# Remodelling a minibinder against an anti-anti-sigma factor

The target is an anti-anti-sigma factor from Amycolatopsis.

Target sequence: MDTSSNHVTVTKRLTVAVTVTATGHAVVTVAGELDAATTARFADCLGGTLHPSCGAVVVDLSGVTFCAAAGLRALLNFTGEARVRGVPVAVVADHTAVTRPVQVLQLTQALSLHERLPDALAWLAVPPCPAGSGPHRPAS

Starting binder: SLFDRLMSRFEKKFSKKYGEEGQAVFDVVLQLAVDDPNMSDEEIIKKIEKRLRKRGLDPEKFKDSALDFYHELRELL

Backbone model:
């Protein structure tokens, strides 16, 4: 009988990093697992990007290997709040842990989903046209 | 939205019955219902057990209610 284990609750780590691009957009880079234990930190980081001078946000989920329903809710709540403020949001995800539930739960219209970070940045790089030039970014 | 209604309805149901462990069971079952829509009950139970163990949850405590929940979700999806 050789049980040497202590009772250890292993919480999967989540890394959230916020950087600002040369064009002034916030990029929120997420790696690890979004679950009930980690989602509050994710939501707090997202909320922190929406200060008055924020131009646009990229939420890069390409490092996410598990995304619980709470993570999707936090993302949707953030995109709704950003929309109210006129802040465009692009989401990067290419792992089925994120892309599959987005598709099946019919969330693709709520999220501007891109496979790669450069695609998201290119989408956001289309500026609004100066006055008198008409719309530059097409209506979705 | 459909997502908001599903989340609110089932989170309240499982949180009231199972507390914080209920949220984890809900998350496991939702992901499985999304990923694997055409499985026998035997296959569903095996995958539920595997995923519950990975999260440190007792499969014997939750597997039957998780299976019932999987089918309830599949009827809505």
């Amino acid at each position: 009988m050789d049980t040497s284990s202590n009772h250890v609750t292993v919480t999967k780590r989540l890394t959230v990093a916020v950087t600002v691009t040369a064009t002034g957009h916030a990029v929120v880079t997420v790696a690890g697992e979004l679950d009930a234990a980690t989602t509050a930190r994710f939501a707090d980081c997202l909320g922190g990007t929406l200060h008055p001078s924020c131009g646009a946000v990229v939420v890069d989920l390409s490092g996410v290997t598990f995304c619980a329903a709470a993570g999707l809710r936090a993302l949707l709540n953030f995109t709704g709040e950003a929309r109210v403020r006129g802040v465009p949001v692009a989401v990067v995800a290419d792992h089925t842990a994120v892309t599959r539930p987005v598709q099946v739960l019919q969330l693709t219209q709520a999220l501007s989903l891109h496979e790669r970070l450069p695609d998201a940045l290119a989408w956001l790089a289309v500026p609004p046209c100066p006055a008198g030039s008409g719309p530059h970014r097409p209506a979705s | 939205s459909l997502f908001d209604r599903l989340m609110s309805r089932f989170e309240k149901k499982f949180s009231k019955k199972y507390g914080e462990e209920g949220q984890a069971v809900f998350d496991v079952v939702l992901q499985l219902a999304v990923d694997d829509p055409n499985m026998s009950d035997e296959e569903i139970i095996k995958k539920i057990e595997k995923r519950l163990r990975k999260r440190g949850l007792d499969p014997e405590k939750f597997k039957d209610s998780a299976l019932d929940f999987y089918h309830e979700l599949r009827e809505l999806l």

All structures and effects described here come from computation rather than experiment.

## Binder helices 1 and 2

Versus the template (the best design so far, initially the starting binder), F3N is predicted to bind worse. The swap trades an aromatic ring in helix 1 for a small polar amide. Neither design has a reliable placement on the target, so contacts cannot explain the drop.

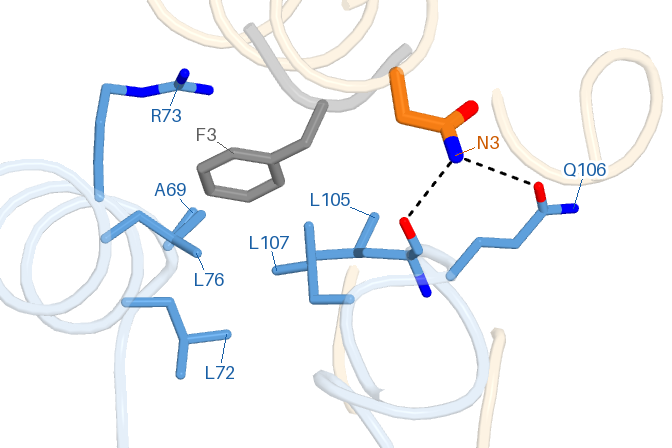
F3N near target A69, L72 and L105, with the old side chain gray, the new one orange and target residues blue. Each close-up shows one of several predicted models, with close polar atoms joined by dashes; a bond that most other predictions lack is treated as absent in the text.

F3H appears detrimental to predicted binding. Histidine keeps a ring but is more polar than phenylalanine, suggesting that this position prefers hydrophobicity, although the pose remains uncertain.

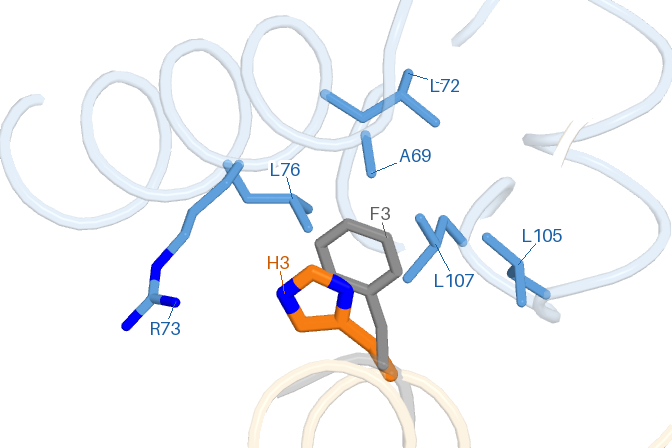
F3H near target L72, R73 and L76.

The Q31M+V34T mutant's predicted affinity probably stays level with the template. Helix 2 becomes greasier at one position and more polar at the other, without settling into a definite site.

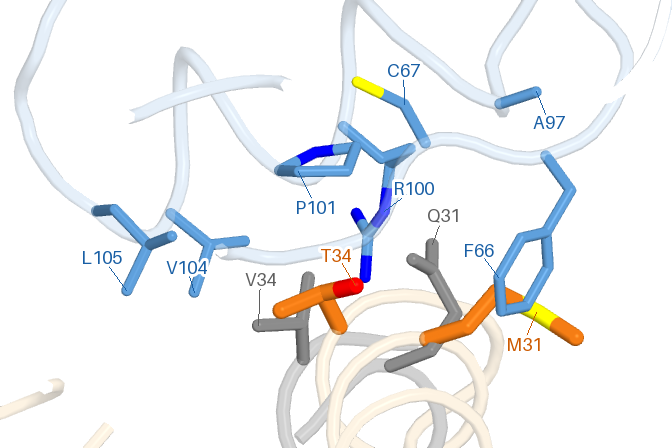
Q31M+V34T near target F66, A97 and P101.

If Q23W+P37Q+R55M is tested, it is expected to come out about level with the template. The swaps lie in helix 2, the following loop and helix 3, and with no dependable pose their separate effects are unknown.

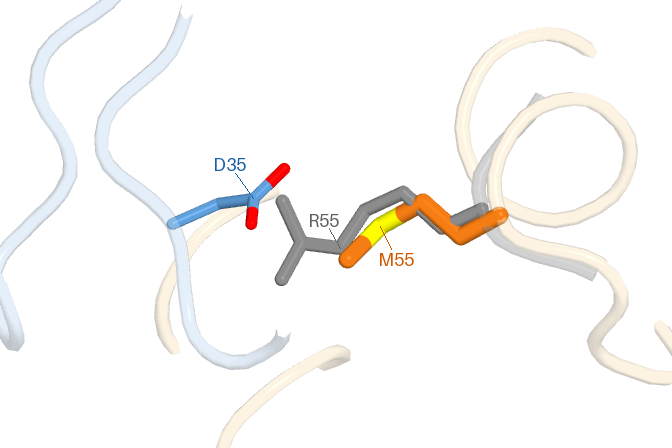
R55M near target D35, with the old binder laid onto the new pose.

Versus the template, D27V is predicted to bind worse. Helix 2 loses a carboxylate and gains a β-branched side chain, but neither model is certain enough to show why that matters.

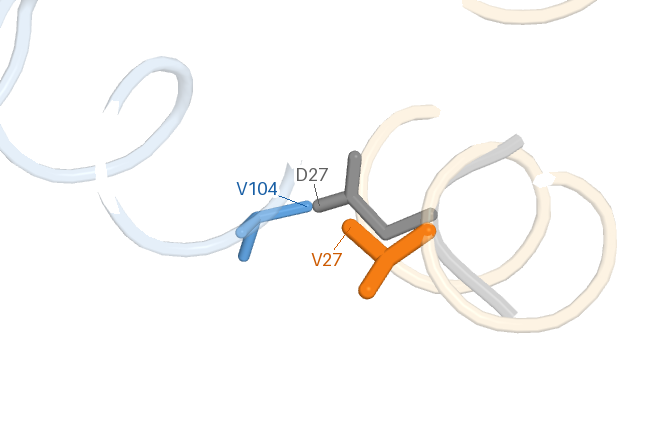
D27V near target V104, with the old binder laid onto the new pose.

S8Y+D27M+D35Y also appears detrimental in the calculations. Larger, less polar side chains on helices 1 and 2 still yield no clear binding mode. The starting binder remains the template.

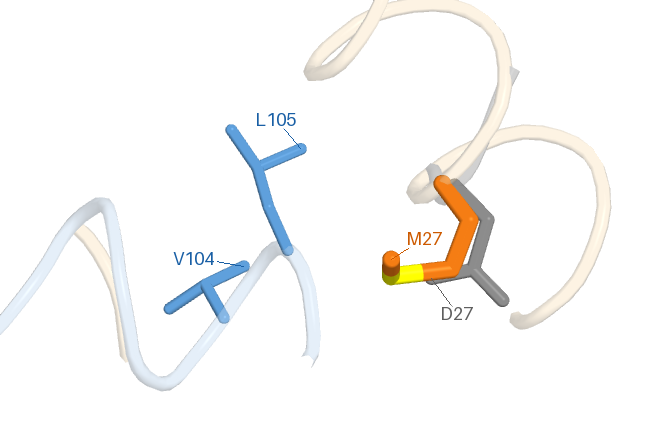
D27M near target V104 and L105, with the old binder laid onto the new pose.

## The target surface around F66 and R100

The Q31F mutant's predicted affinity probably rises above the template. The complex now has a credible pose, with the new helix 2 ring resting against target F66 and A97. A broad, rigid ring plausibly suits this nonpolar patch better than glutamine or the methionine tried earlier. This mutant becomes the template.

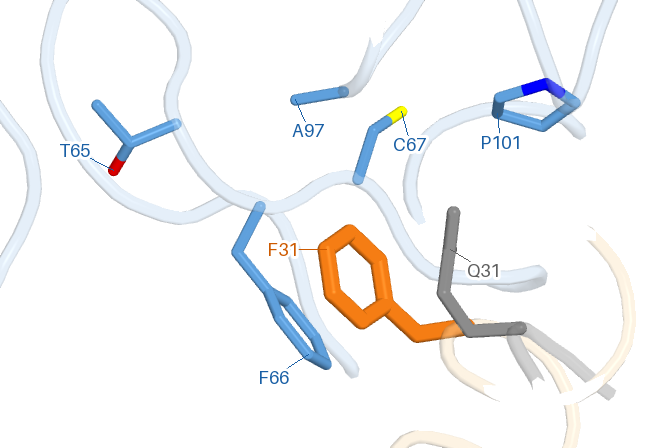
Q31F near target F66 and A97.

If V34I+R55K is tested, it is expected to fall behind the template. Binder V34 lies against target P101 and V104 and makes a backbone hydrogen bond to R100. Binder R55 forms salt bridges with target E33 and D35 and leans on F66. Both swaps are conservative, yet the pose becomes unreliable, hinting that side-chain shape matters at one or both sites.

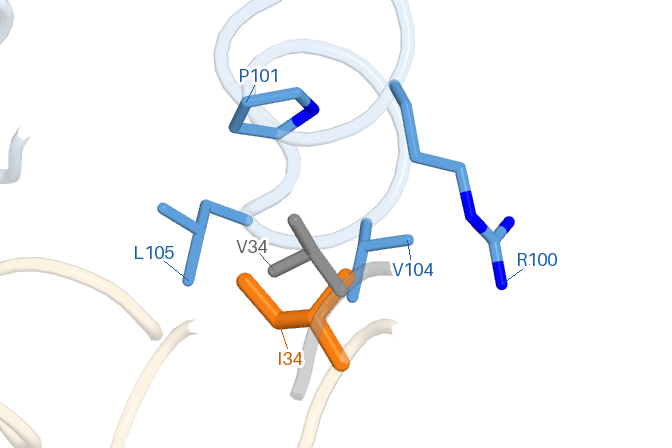
V34I near target R100, P101 and V104.

Versus the template, M7Y is predicted to bind worse. The methionine, in helix 1, only grazes target R73, and with tyrosine the placement is no longer trustworthy. So light a contact does not explain the loss, though the ring may be awkward to accommodate.

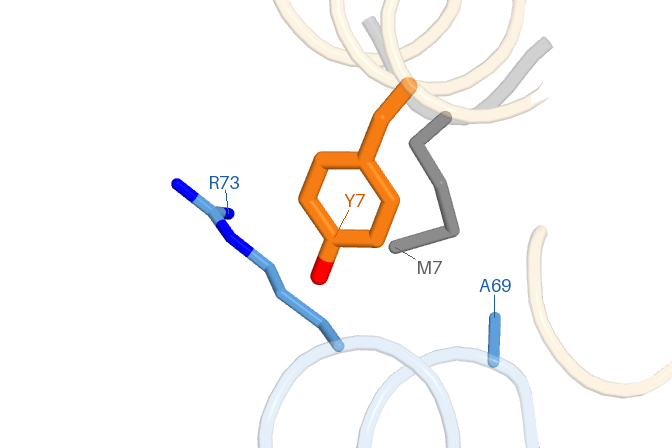
M7Y near target A69 and R73.

D35N+R51H appears strongly beneficial to predicted binding. Binder D35 only brushes target R100, whereas the neutral asparagine settles against it. In helix 3, H51 keeps the arginine's contact with target F66. Elsewhere, binder D27 leaves the like-charged target D35 and hydrogen-bonds to the backbone of A69 and A70, while binder L30 reaches target A68. Better seating of helix 2 may explain the gain, but neither swap can be credited alone. Both enter the template.

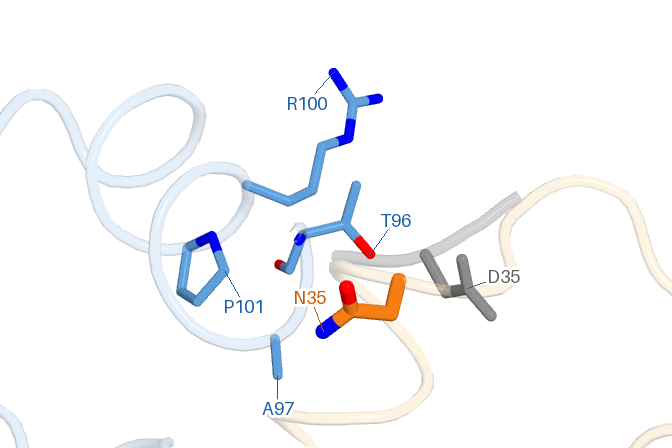
D35N near target T96, A97 and R100.

The L30I+R55N+L77F mutant's predicted affinity probably sinks far below the template. Binder L30 covers target A68, A69 and L105, R55 pairs with target E33 and D35, and the terminal L77 meets target V104. With all three changed, no convincing pose survives. Asparagine cannot form R55's salt bridges, which may contribute, although the hydrophobic swaps could too.

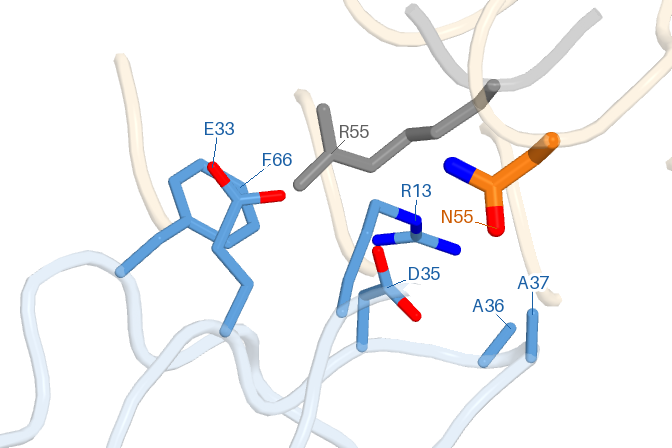
R55N near target E33, D35 and F66.

## The target surface around A69 and L105

If M7D+F26Y+L30F is tested, it is expected to come out ahead of the template. Binder position 7 exchanges a contact with target A69 for a salt bridge to R73, and Y26 retains the phenylalanine's contact with A69. F30 covers target A68, A69 and L105 as leucine does, and also reaches L72. Charge pairing and fuller packing may both help, even though binder D27 loses its hydrogen bond to target A69 and moves back near target D35. All three swaps are carried forward.

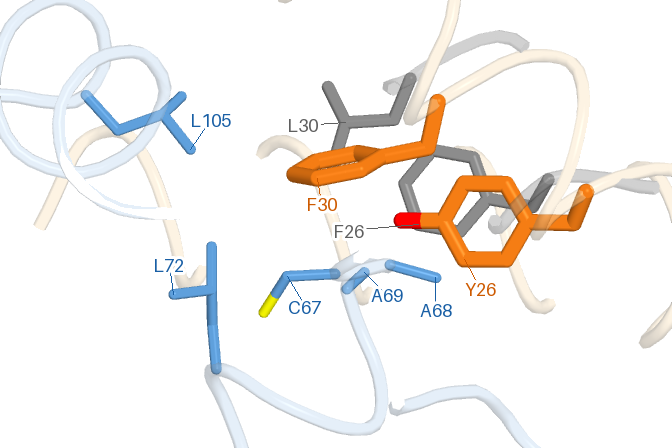
F26Y and L30F near target A68, A69, L72 and L105.

Versus the template, F30L+N35R is predicted to bind worse. Leucine at binder position 30 now holds only target A69, giving up A68, L72 and L105. The arginine contacts target T96 instead of R100, perhaps avoiding the like charge. Either swap could be responsible.

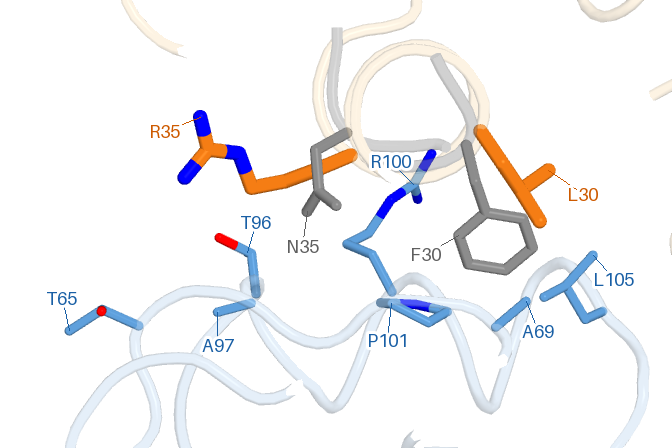
F30L+N35R near target A69, T96, R100 and L105.

F30M appears detrimental to predicted binding. Methionine only skims target A69 and L105 and loses A68 and L72. New helix 1 contacts around target L105 to L107 do not compensate. This single swap suggests that the ring fills the site better than a flexible hydrophobic chain.

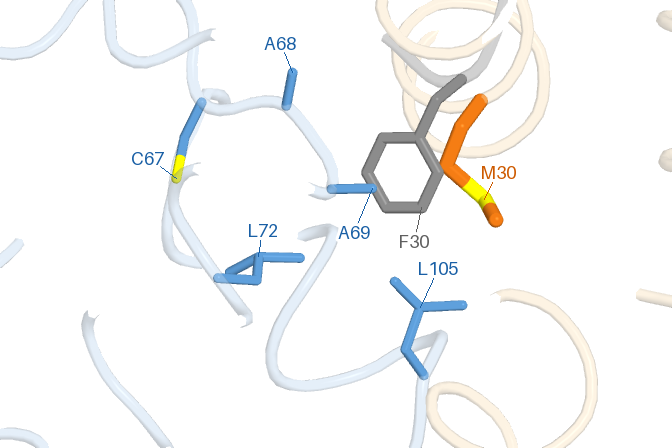
F30M near target A68, A69, L72 and L105.

The F3L+Y26M mutant's predicted affinity probably sinks below the template. Binder F3 spans target A69, L72, R73, L76 and L105, while leucine keeps only A69 and R73. M26 has no lasting contact, and binder F30 slips off target L72. Removing both rings seems to leave this surface underfilled.

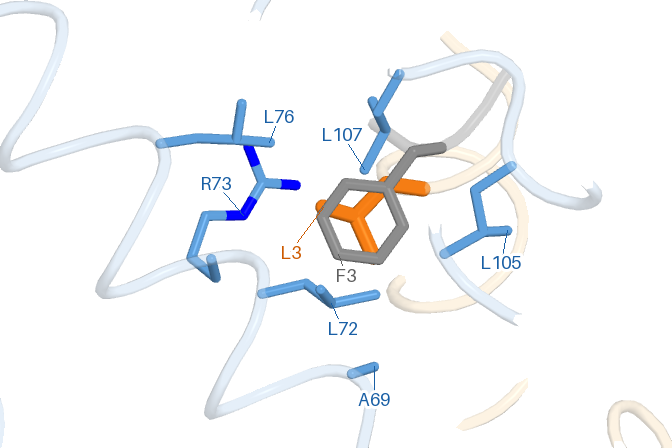
F3L near target A69, L72, R73 and L76.

If L2I+L6R+F31M is tested, it is expected to finish far behind the template. Binder L2 rests on target L105 and L6 grazes it, but neither replacement engages the target consistently. M31 keeps target F66 and loses A97. Thinner packing on both helices is a plausible cause, with no single swap isolated.

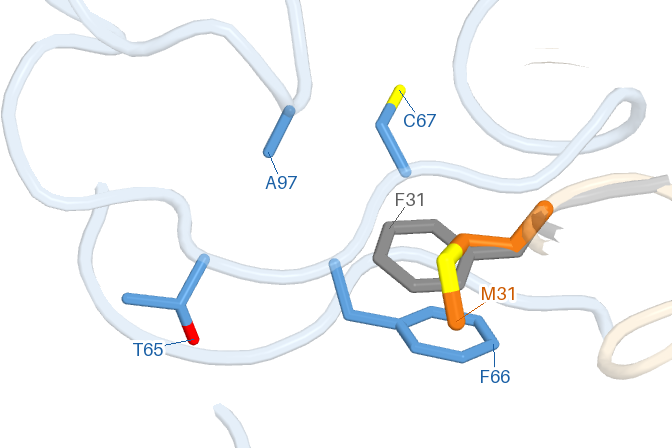
F31M near target F66 and A97.

Versus the template, F3V+V34W is predicted to bind far worse. Valine at binder position 3 retains only target L105. Tryptophan at position 34 keeps target P101 and adds V104 and L105, but loses the packing and backbone hydrogen bond with R100, which binder N35 also leaves. One side chain may be too small and the other too large.

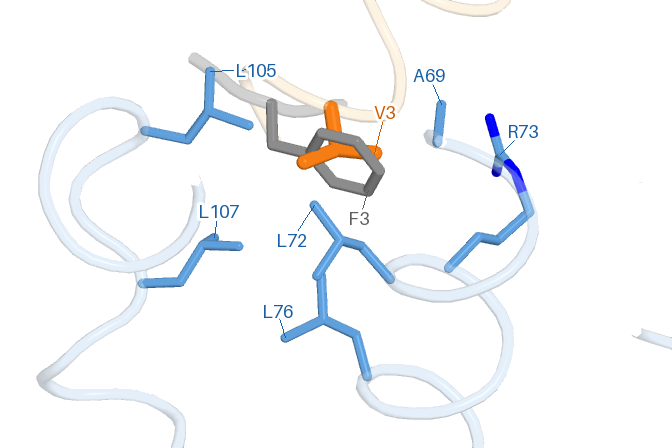
F3V near target L72, L76 and L105.

D27F+F30L+F31L appears strongly detrimental to predicted binding. In the template, binder D27 hydrogen-bonds to the backbone of target A36 and sits against D35, F66 and A68. Phenylalanine cannot make that bond, and the leucines remove the rings facing target L72 and F66. The pose becomes uncertain, so the blame cannot be divided.

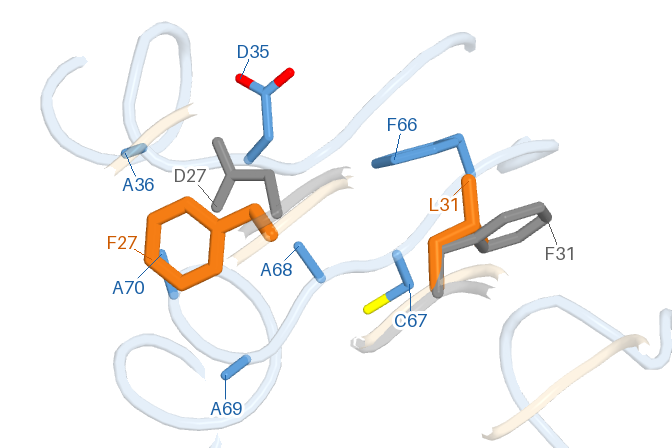
D27F and F31L near target A36, F66 and A68, with the mutant laid onto the earlier design's pose.

## The whole interface

The best design is M7D+F26Y+L30F+Q31F+D35N+R51H. It has a confidently modelled interface and is predicted to bind far better than the starting binder.

Final binder: SLFDRLDSRFEKKFSKKYGEEGQAVYDVVFFLAVNDPNMSDEEIIKKIEKHLRKRGLDPEKFKDSALDFYHELRELL

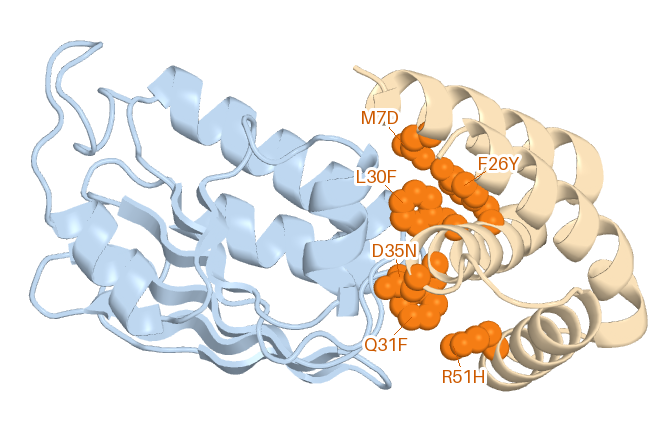
The final complex, with the target pale blue, the binder pale orange and side chains that differ from the start as orange spheres.

The predictions favor a core of phenylalanines: binder F3 and F30 on the hydrophobic surface around target A69, L72 and L105, and F31 against target F66 and A97. Binder L2, Y26 and L77 add packing at the margins. Beside target R100 and P101, the favored arrangement is a compact valine at binder position 34 and a neutral asparagine at 35.

Around this core, the models favor complementary charges. Binder D4 and D7 pair with target R73, K54 with target E33, and R55 with target E33 and D35, while binder H51 rests on target F66. Binder D27 hydrogen-bonds to the target backbone and seems worth keeping despite the nearby like charge.

The predictions argue against polar or smaller residues at binder position 3, flexible replacements for the rings at 30 and 31, and tyrosine at 7. Extra bulk at 34, arginine at 35, hydrophobic residues at 27 and loss of R55 also look unpromising, although most of that evidence comes from combined swaps.